# Reshaping an antibody against a bacterial KTSC domain

Our starting design is an antibody Fv that rests all three heavy-chain binding loops and two light-chain loops against a bacterial KTSC domain-containing protein.

Target: MIKTLTKVNSSMVYAVGYDPDEELLEVVFTSGKIWGYENVPKEEYKSLINSRSIGSYMKENIIDCYPDFSIS

Starting design: VH: EVKLVESGGGLVQPGGSLRLACATSGFTFSHAIYSWVRQPPGKALEWLGFIRTKLRDETTEYSASVKGRFTISRDNSQSSLYLQMNTLRAEDSATYYCARLGVPGIPGFMYWGQGTLVTVSA VL: DIVMTQSPSSLAVSAGEKVTMNCKSSQSLYNSDQGINKLAWYQQKPGQSPKLLIYWASNRASGVPDRFTGSGSGTDFALTISSVQAEDLAVYYCKQSLSLITFGGGTKLEIK

In silico complex, binder last:
Amino acid sequence: MIKTLTKVNSSMVYAVGYDPDEELLEVVFTSGKIWGYENVPKEEYKSLINSRSIGSYMKENIIDCYPDFSIS
Amino acid sequence: EVKLVESGGGLVQPGGSLRLACATSGFTFSHAIYSWVRQPPGKALEWLGFIRTKLRDETTEYSASVKGRFTISRDNSQSSLYLQMNTLRAEDSATYYCARLGVPGIPGFMYWGQGTLVTVSA
Amino acid sequence: DIVMTQSPSSLAVSAGEKVTMNCKSSQSLYNSDQGINKLAWYQQKPGQSPKLLIYWASNRASGVPDRFTGSGSGTDFALTISSVQAEDLAVYYCKQSLSLITFGGGTKLEIK
């Protein structure tokens, strides 16, 4: 789906990718599963990648807050 | 201000059909997944189904109790959600709610309409 | 389909008493990727639409008093009200969202 993934320092999340035109966030969990999150504003993505804890940010702001789907 | 308003409820005979609408305002309608939930008088909440976004081809999922009889649809240009109910039965008598699934920062069904009453009676 | 069973179906207590109501799922609600139990509690007061109280088993929604506590994991969950108030008169529903969505049968709380 998204070609460019950014590895992150997190026990929950291995990498994230973002398509600003589609407002699509892709999250690779450390389990190897990949989830898409729809209609995520660019500012939300910026806040995620710059947060002190990627895993905590995901739980507080992303998970179950946006339409999601399993990619793998 | 976020608002969901159900309409179209009323009295209908068994075997009949009814179409409910949920008009929304105060948010970007096209960005969310929506559910219909019903509650017979004095009884429990029952989830009926949801409809996905246009990115997911507005595909639907239904509870077993209504699959094949009820159809959820959406019109993003009118910011409206619909429930088509066919082959109605007495046990379909309930208050019908629409609800938005998830908002930024808040999971689950944060926003509900006030409900519209459907009575299926011979 | 995931079946949600609530107990008791109803109870009556005096104001100020502690109550615990239970919710059991037919299969684990734990999502291991996210580290979250996909269980929520809703409060429905007479004549009103449901209101989200607790999400992910133990997180209070905004504006929910701290006397409401959600607990449990896997298949067994509880909602505890540490000191029941008159305005807590309601039916309480648990809901799973791991696979589609299912509500429990509800627990009706009455104040003596």

Every structure here is predicted, and every verdict on binding is computed from those structures, not measured. H: and L: mark the binder's heavy and light chains, target residues carry no prefix, and numbering runs sequentially along each chain.

The heavy chain covers Glu38, Asn39 and much of the stretch from Asp64 to Phe69. The light chain covers Phe29, Lys33 and Ile63, and grips Asp64 through L:Lys38 and L:Trp56.

## H:Leu55Val, H:Pro107Leu, L:Asp33Pro, L:Gln34Leu

Q: H:Leu55 touches Glu38, H:Pro107 touches Asp64, L:Asp33 bonds to Ser31 and Lys33, and L:Gln34 lies against Phe29 and Ile63. Does this mutant attach better?

A: No, it is predicted to attach far less well. No reliable pose emerges, though proline cannot supply aspartate's polar bonds.

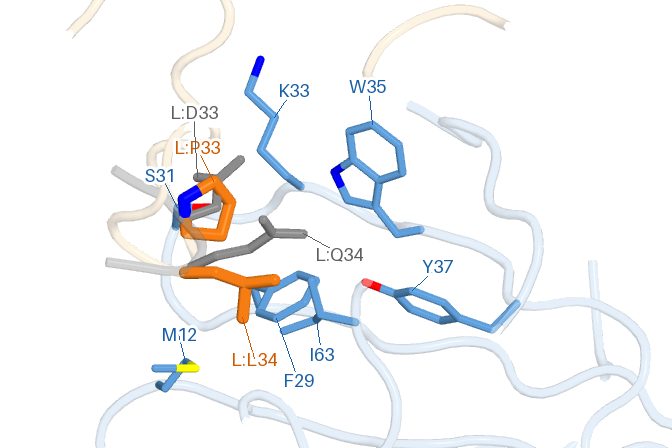
L:Gln34Leu and L:Asp33Pro near Phe29, Ser31 and Ile63, with old side chains gray, new ones orange and target residues blue. Dashes in these pictures mark polar contacts in a single prediction; the text counts only contacts that most of the models share.

## H:Gly102Tyr, H:Pro104Val, L:Asp33Asn

Q: H:Gly102 grazes Asp64 and Cys65, H:Pro104 rests on Tyr66, and L:Asp33 salt-bridges Lys33. Would these swaps compromise the hold?

A: Yes, severely, in the prediction. The placement is uncertain; losing the charge or the rigid proline may contribute.

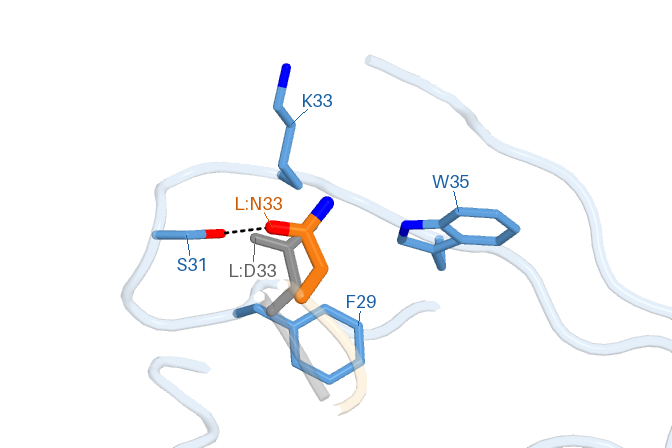
L:Asp33Asn beside Ser31 and Lys33.

## H:Gly105Trp, L:Asp33Asn, L:Gly35Arg

Q: H:Gly105 skims Glu60, Asn61 and Cys65, L:Asp33 pairs with Lys33, and L:Gly35 brushes Lys59. How does affinity change?

A: Predicted affinity falls steeply. Without a dependable pose, we cannot separate added bulk from altered charge.

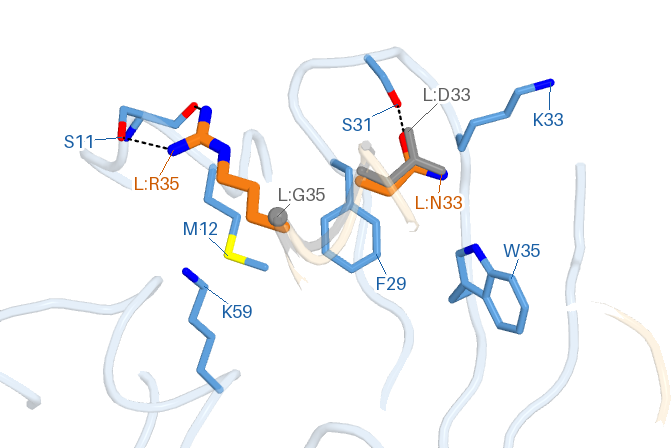
L:Asp33Asn and L:Gly35Arg near Ser31, Lys33 and Lys59.

## H:His31Tyr, H:Thr53Tyr, H:Gly105Tyr

Q: H:His31 makes a backbone hydrogen bond to Asn39, H:Thr53 bonds to Glu38, and H:Gly105 skims Asn61. Do three tyrosines make the binder stickier?

A: No, it is modelled as far less sticky, with no convincing placement. The rings may crowd the interface.

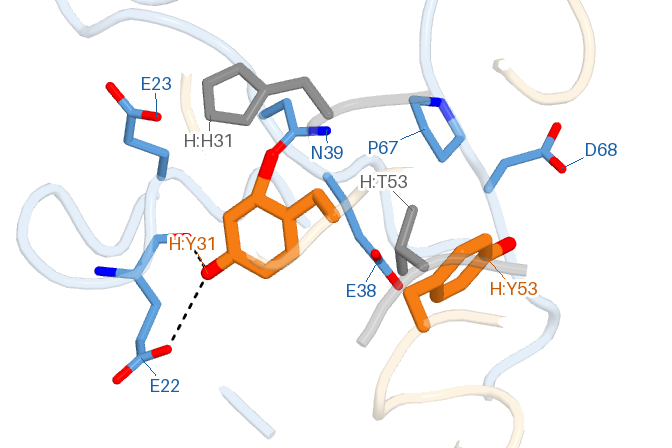
H:His31Tyr and H:Thr53Tyr near Glu38, Asn39 and Pro67.

## H:Ile33Glu, H:Pro107Lys, L:Gln34Met

Q: H:Ile33 meets Pro67, H:Pro107 meets Asp64, and L:Gln34 meets Phe29 and Ile63. Can you say whether this mutant attaches better?

A: Yes, it is predicted to attach better, and becomes the best design so far. L:Met34 additionally reaches Trp35, plausibly because a flexible, nonpolar chain suits this greasy patch. H:Lys107 hydrogen-bonds to the backbone of Lys59, Glu60 and Ile63, and L:Asp33 gains a bond to Trp35. H:Glu33 keeps Pro67 but sits near like-charged Glu38, so not every swap need be helping.

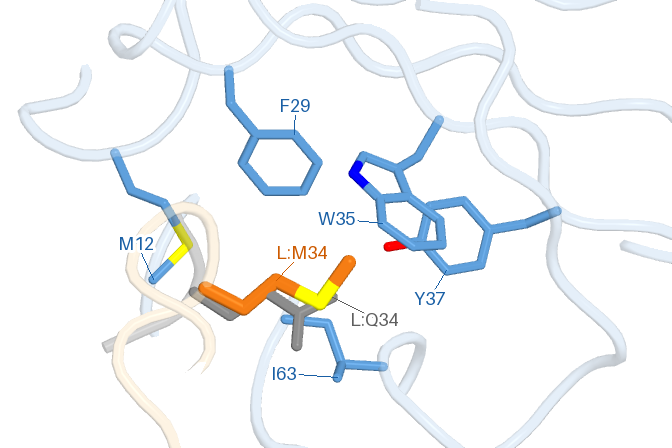
L:Gln34Met among Phe29, Trp35 and Ile63.

## H:Glu33Asn, H:Arg52Gly, H:Lys107Pro, L:Gly35Glu

Q: H:Glu33 touches Pro67, H:Arg52 has no steady partner, and H:Lys107 and L:Gly35 both bond to Lys59. Would the hold suffer?

A: Yes, the modelled hold weakens. L:Glu35 gains Met12 and a salt bridge to Lys59, but H:Lys107's hydrogen bonds disappear, as does L:Asp33's bond to Trp35. No single loss can take the blame.

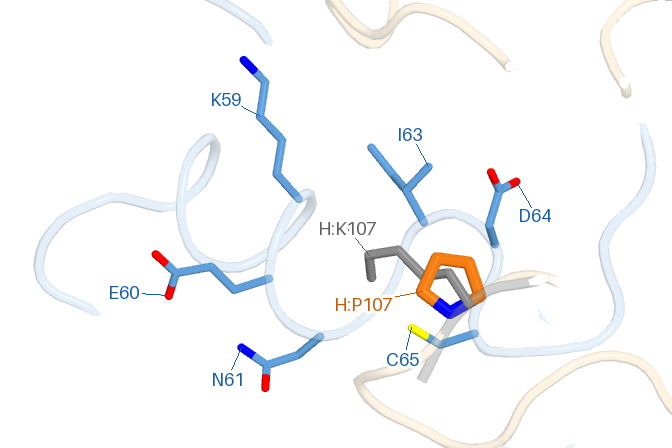
H:Lys107Pro beside Lys59, Glu60 and Asp64.

## H:Leu55Val, H:Arg56Phe, H:Val103Tyr, L:Lys38Pro

Q: H:Leu55 touches Glu38, H:Arg56 lies on Phe69, H:Val103 grazes Cys65, and L:Lys38 salt-bridges Asp64. What happens to affinity?

A: Predicted affinity drops sharply, leaving no trustworthy pose. Proline cannot keep the salt bridge and may distort the backbone.

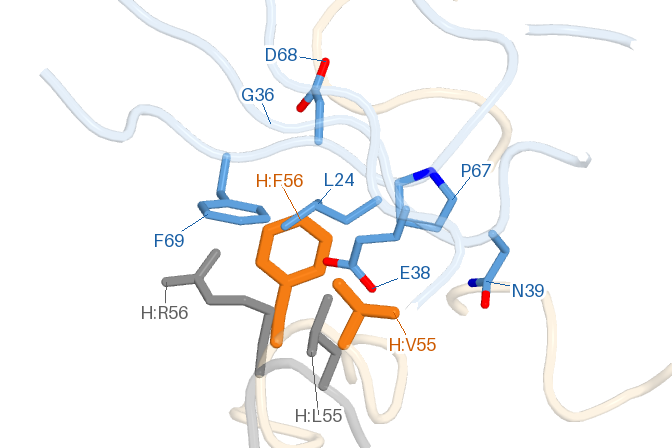
H:Leu55Val and H:Arg56Phe near Glu38 and Phe69, laid onto the earlier design's pose.

## H:His31Tyr, H:Arg56Asp, H:Val103Tyr

Q: The old residues meet Asn39, Phe69 and, lightly, Cys65, in that order. Is this mutant stickier?

A: No, it is predicted to be far less sticky. Its contacts are unresolved, but aspartate near Glu38 could be repelled, and the tyrosines may not fit.

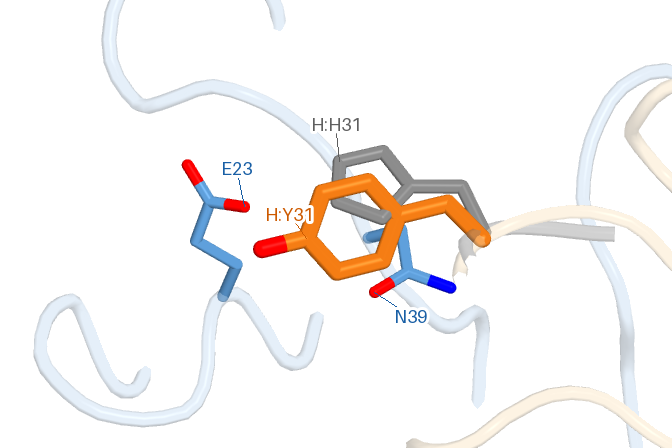
H:His31Tyr near Glu23 and Asn39, laid onto the earlier design's pose.

## H:Gly105Arg, L:Gly35Leu, L:Ile36Ala

Q: H:Gly105 brushes Cys65, L:Gly35 makes a backbone bond to Lys59, and L:Ile36 skims Lys59, Ile63 and Asp64. Does attachment improve?

A: No, computed attachment worsens. H:Arg105 gains bonds to Glu44 and Asn61, and L:Leu35 keeps the backbone bond, but L:Ala36 loses touch and L:Asp33 loses its Trp35 bond. The losses perhaps outweigh the gains.

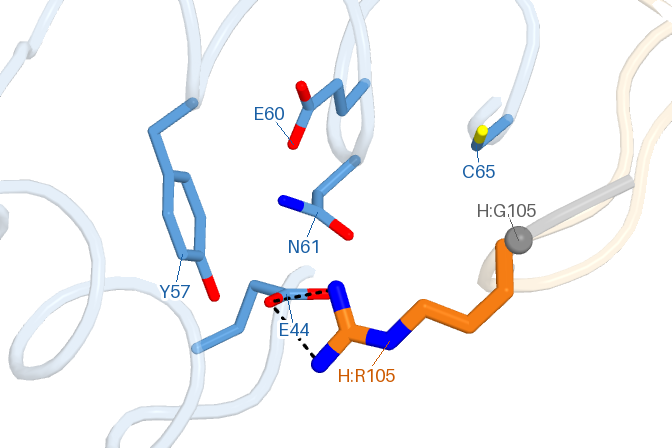
H:Gly105Arg near Glu44 and Asn61.

## H:Glu33Lys, H:Leu55Phe, L:Lys38Arg

Q: H:Glu33 and H:Leu55 both sit by Glu38, while L:Lys38 pairs with Asp64. Would these swaps loosen the hold?

A: Unlikely; the predicted hold stays about the same, and they are not kept. The like-charge pairing disappears, H:Phe55 adds Leu24 and Phe69, and L:Arg38 preserves the salt bridge. The contacts do not explain why nothing is gained.

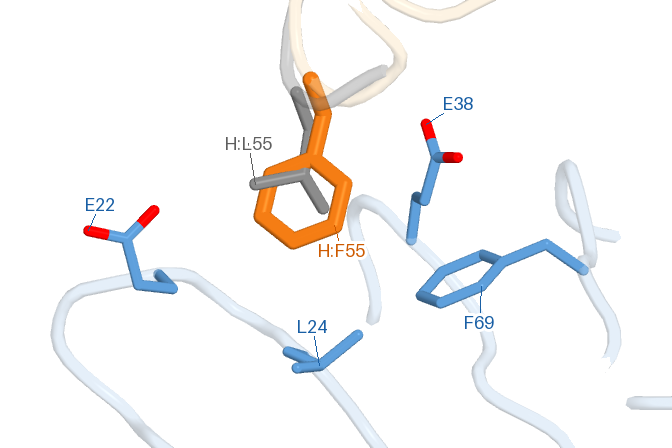
H:Leu55Phe among Leu24, Glu38 and Phe69.

## H:Asp57Gly, H:Lys107Pro, L:Ala61Tyr

Q: H:Lys107 bonds to the backbone of Lys59, Glu60 and Ile63, while H:Asp57 and L:Ala61 make no lasting contact. Which way does affinity move?

A: Predicted affinity rises, and all three swaps carry forward. H:Pro107 settles against Cys65, and H:Gly108 gains a backbone-to-backbone bond with Asp64. The other two stay off the target. Since this proline also appears in a weaker mutant, its effect may depend on the accompanying swaps.

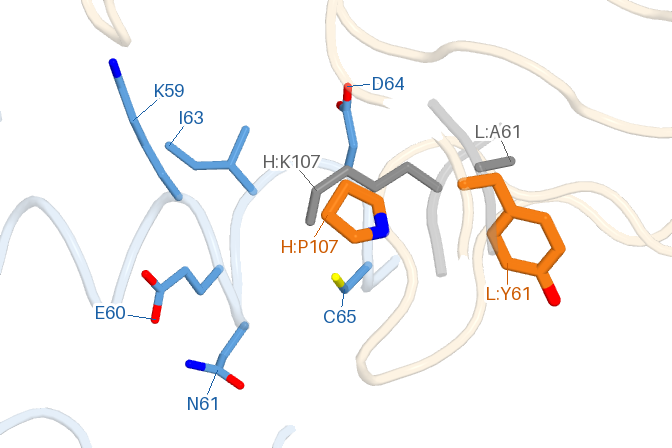
H:Lys107Pro and L:Ala61Tyr, shown with Lys59, Asp64 and Cys65.

## H:His31Asp, H:Pro104Lys, L:Met34Phe

Q: H:His31 holds Asn39, H:Pro104 rests on Tyr66, and L:Met34 nestles among Phe29, Trp35 and Ile63. Do these swaps add stickiness?

A: No, predicted stickiness falls greatly. Those contacts all persist, and H:Lys104 adds a salt bridge to Glu44, so contacts do not explain it. Lost loop rigidity is one possibility.

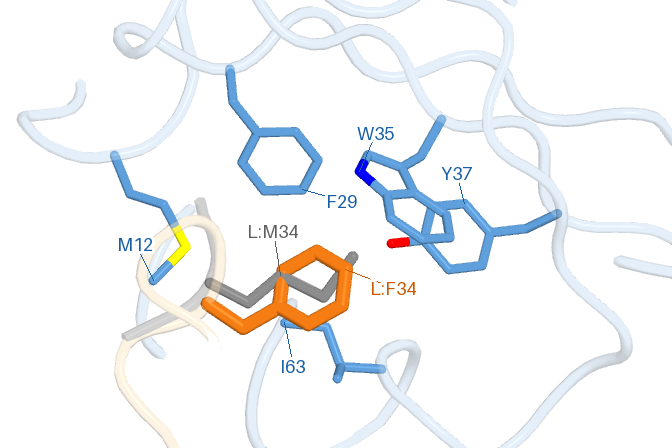
L:Met34Phe among Phe29, Trp35 and Ile63.

## H:Leu55Asn, H:Pro104Gly, L:Asp33Ser

Q: H:Leu55 touches Glu38, H:Pro104 touches Tyr66, and L:Asp33 bonds to Ser31 and Trp35. Does this mutant attach better?

A: No, it is expected to attach far less well, and finds no reliable pose. Glycine may slacken the loop, and serine lacks aspartate's reach and charge.

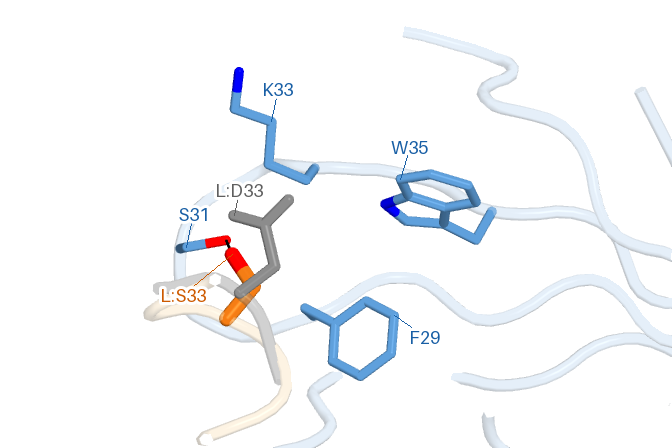
L:Asp33Ser beside Ser31, Lys33 and Trp35.

## H:Ala32Arg, H:Pro104Glu, H:Ile106Thr

Q: H:Ala32 grazes Pro67, H:Pro104 lies against Tyr66, and H:Ile106 skims Asp64 and Cys65. Is the hold at risk?

A: Yes, the computed hold is much weaker. Neither H:Arg32 nor H:Glu104 finds a steady partner, H:Thr106 stays marginal, and H:Gly108 loses its Asp64 bond. Proline may help both by covering Tyr66 and by shaping the loop.

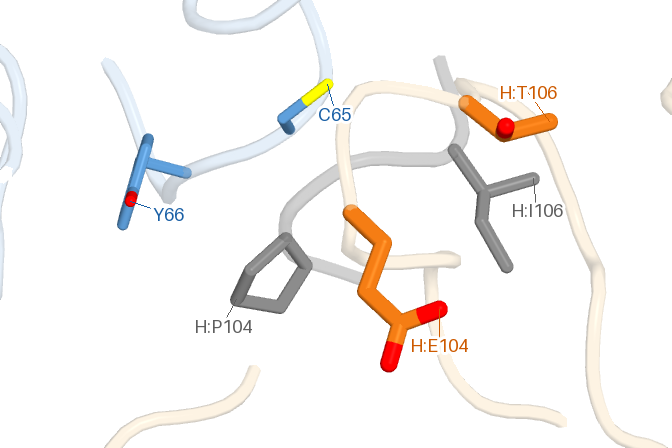
H:Pro104Glu and H:Ile106Thr near Cys65 and Tyr66.

## H:Leu55Thr, H:Ile106Gln, H:Gly108Gln, L:Gly35Gln

Q: H:Leu55 touches Glu38, H:Ile106 skims Asp64 and Cys65, H:Gly108 bonds to Asp64's backbone, and L:Gly35 now only brushes Lys59. How does affinity respond?

A: Predicted affinity rises, making this the best design so far. H:Gln108 keeps the backbone bond and also leans on Asp64, while L:Gln35 reaches Met12 and makes a backbone bond to Lys59. H:Thr55 and H:Gln106 touch only lightly, but H:Arg56 picks up Glu38 and L:Asp33 regains Phe29. Together, the swaps probably give a closer fit.

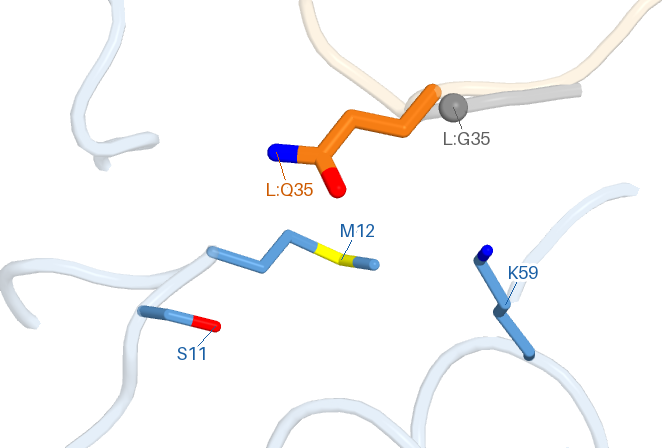
L:Gly35Gln near Ser11, Met12 and Lys59.

## H:Ala32Phe, H:Arg56Lys, L:Asp33Ala

Q: H:Ala32 grazes Pro67, H:Arg56 spans Glu38 and Phe69, and L:Asp33 bonds to Ser31 and Trp35. Is the result stickier?

A: No, it is modelled as far less sticky. H:Phe32 adds little, while H:Lys56 gains bonds to Glu38 and Asp68's backbone. L:Ala33 loses aspartate's hydrogen bonds and L:Gln35 its Lys59 bond, which likely costs more.

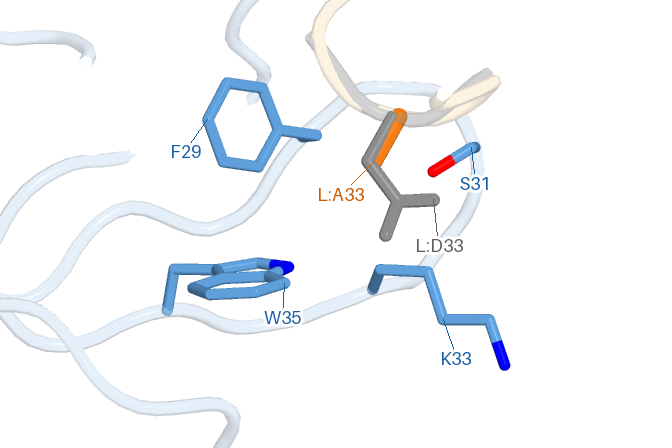
L:Asp33Ala beside Phe29, Ser31 and Trp35.

## H:Val103Ile, H:Gln106Ser, H:Pro107Tyr, L:Asn31Val

Q: H:Val103 pairs backbones with Cys65, which H:Pro107 touches and H:Gln106 skims, while L:Asn31 brushes Trp35. Does attachment improve?

A: No, predicted attachment is far poorer, with no settled pose. Larger side chains may push the loop off Cys65.

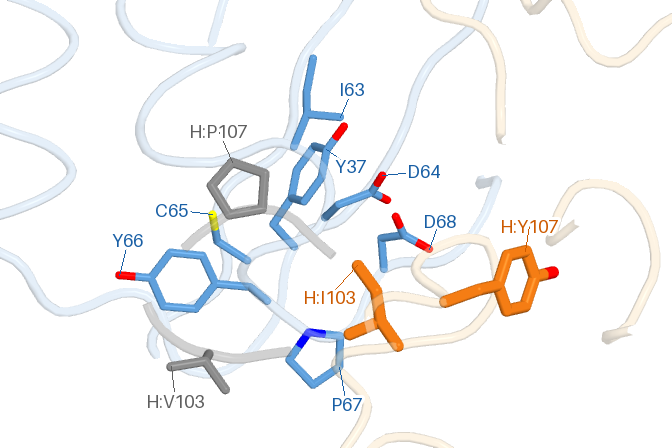
H:Pro107Tyr and H:Val103Ile near Asp64, Cys65 and Tyr66, laid onto the earlier design's pose.

## L:Asp33Tyr, L:Met34Ile, L:Lys38Tyr

Q: L:Asp33 bonds to Ser31 and Trp35, L:Met34 covers the Phe29 patch, and L:Lys38 salt-bridges Asp64. Would replacing them compromise the hold?

A: Yes, the predicted hold weakens drastically. The pose is uncertain, but removing both charged anchors is a plausible cause.

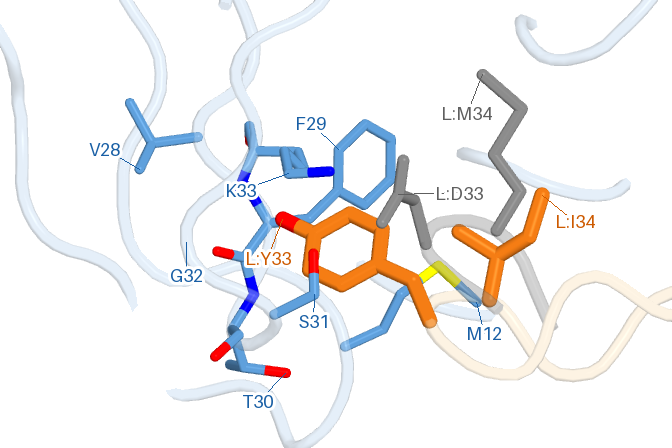
L:Asp33Tyr and L:Met34Ile near Phe29, Ser31 and Lys33, laid onto the earlier design's pose.

## What this target wants

The best design overall: VH: EVKLVESGGGLVQPGGSLRLACATSGFTFSHAEYSWVRQPPGKALEWLGFIRTKTRGETTEYSASVKGRFTISRDNSQSSLYLQMNTLRAEDSATYYCARLGVPGQPQFMYWGQGTLVTVSA VL: DIVMTQSPSSLAVSAGEKVTMNCKSSQSLYNSDMQINKLAWYQQKPGQSPKLLIYWASNRYSGVPDRFTGSGSGTDFALTISSVQAEDLAVYYCKQSLSLITFGGGTKLEIK

It carries H:Ile33Glu, H:Leu55Thr, H:Asp57Gly, H:Ile106Gln, H:Gly108Gln, L:Gln34Met, L:Gly35Gln and L:Ala61Tyr, with H:Pro107 restored. Its interface is confidently modelled, and it is predicted to bind far better than the start.

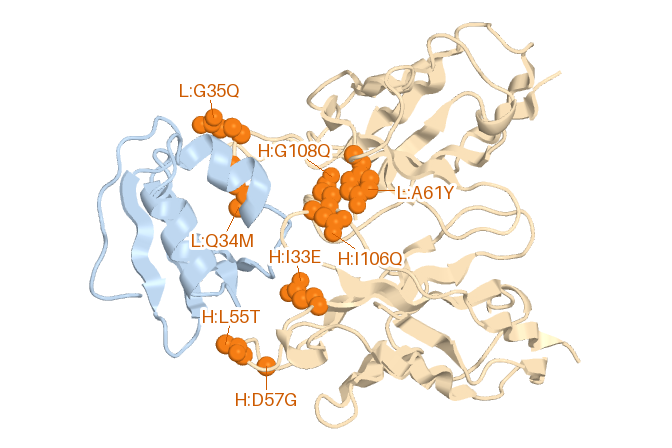
The final complex, with the target pale blue, the binder pale orange and side chains that differ from the start as orange spheres.

Because the swaps come in groups, preferences at single positions remain inferences. On the light chain, the predictions favor a short, acidic hydrogen-bond acceptor, L:Asp33, facing Ser31, Lys33 and Trp35, and a flexible hydrophobe, L:Met34, against Phe29, Trp35 and Ile63. L:Gln35 extends the contact to Met12, while L:Trp56 and a positive side chain, L:Lys38 or arginine, hold Asp64.

On the heavy chain, they favor backbone pairing from H:Val103 and H:Gln108 to Cys65 and Asp64, with compact, rigid H:Pro104 and H:Pro107 against Tyr66 and Cys65. Polar H:His31 and H:Thr53 meet Asn39 and Glu38, and the long H:Arg56 reaches Phe69.

They argue against replacing L:Asp33 or H:Pro104, removing the charge of L:Lys38, or putting large aromatics into the third heavy-chain loop: every mutant that does so fares far worse. Nor does a new salt bridge guarantee a predicted gain, so preserve the existing hydrogen bonds and loop shape when adding contacts around them.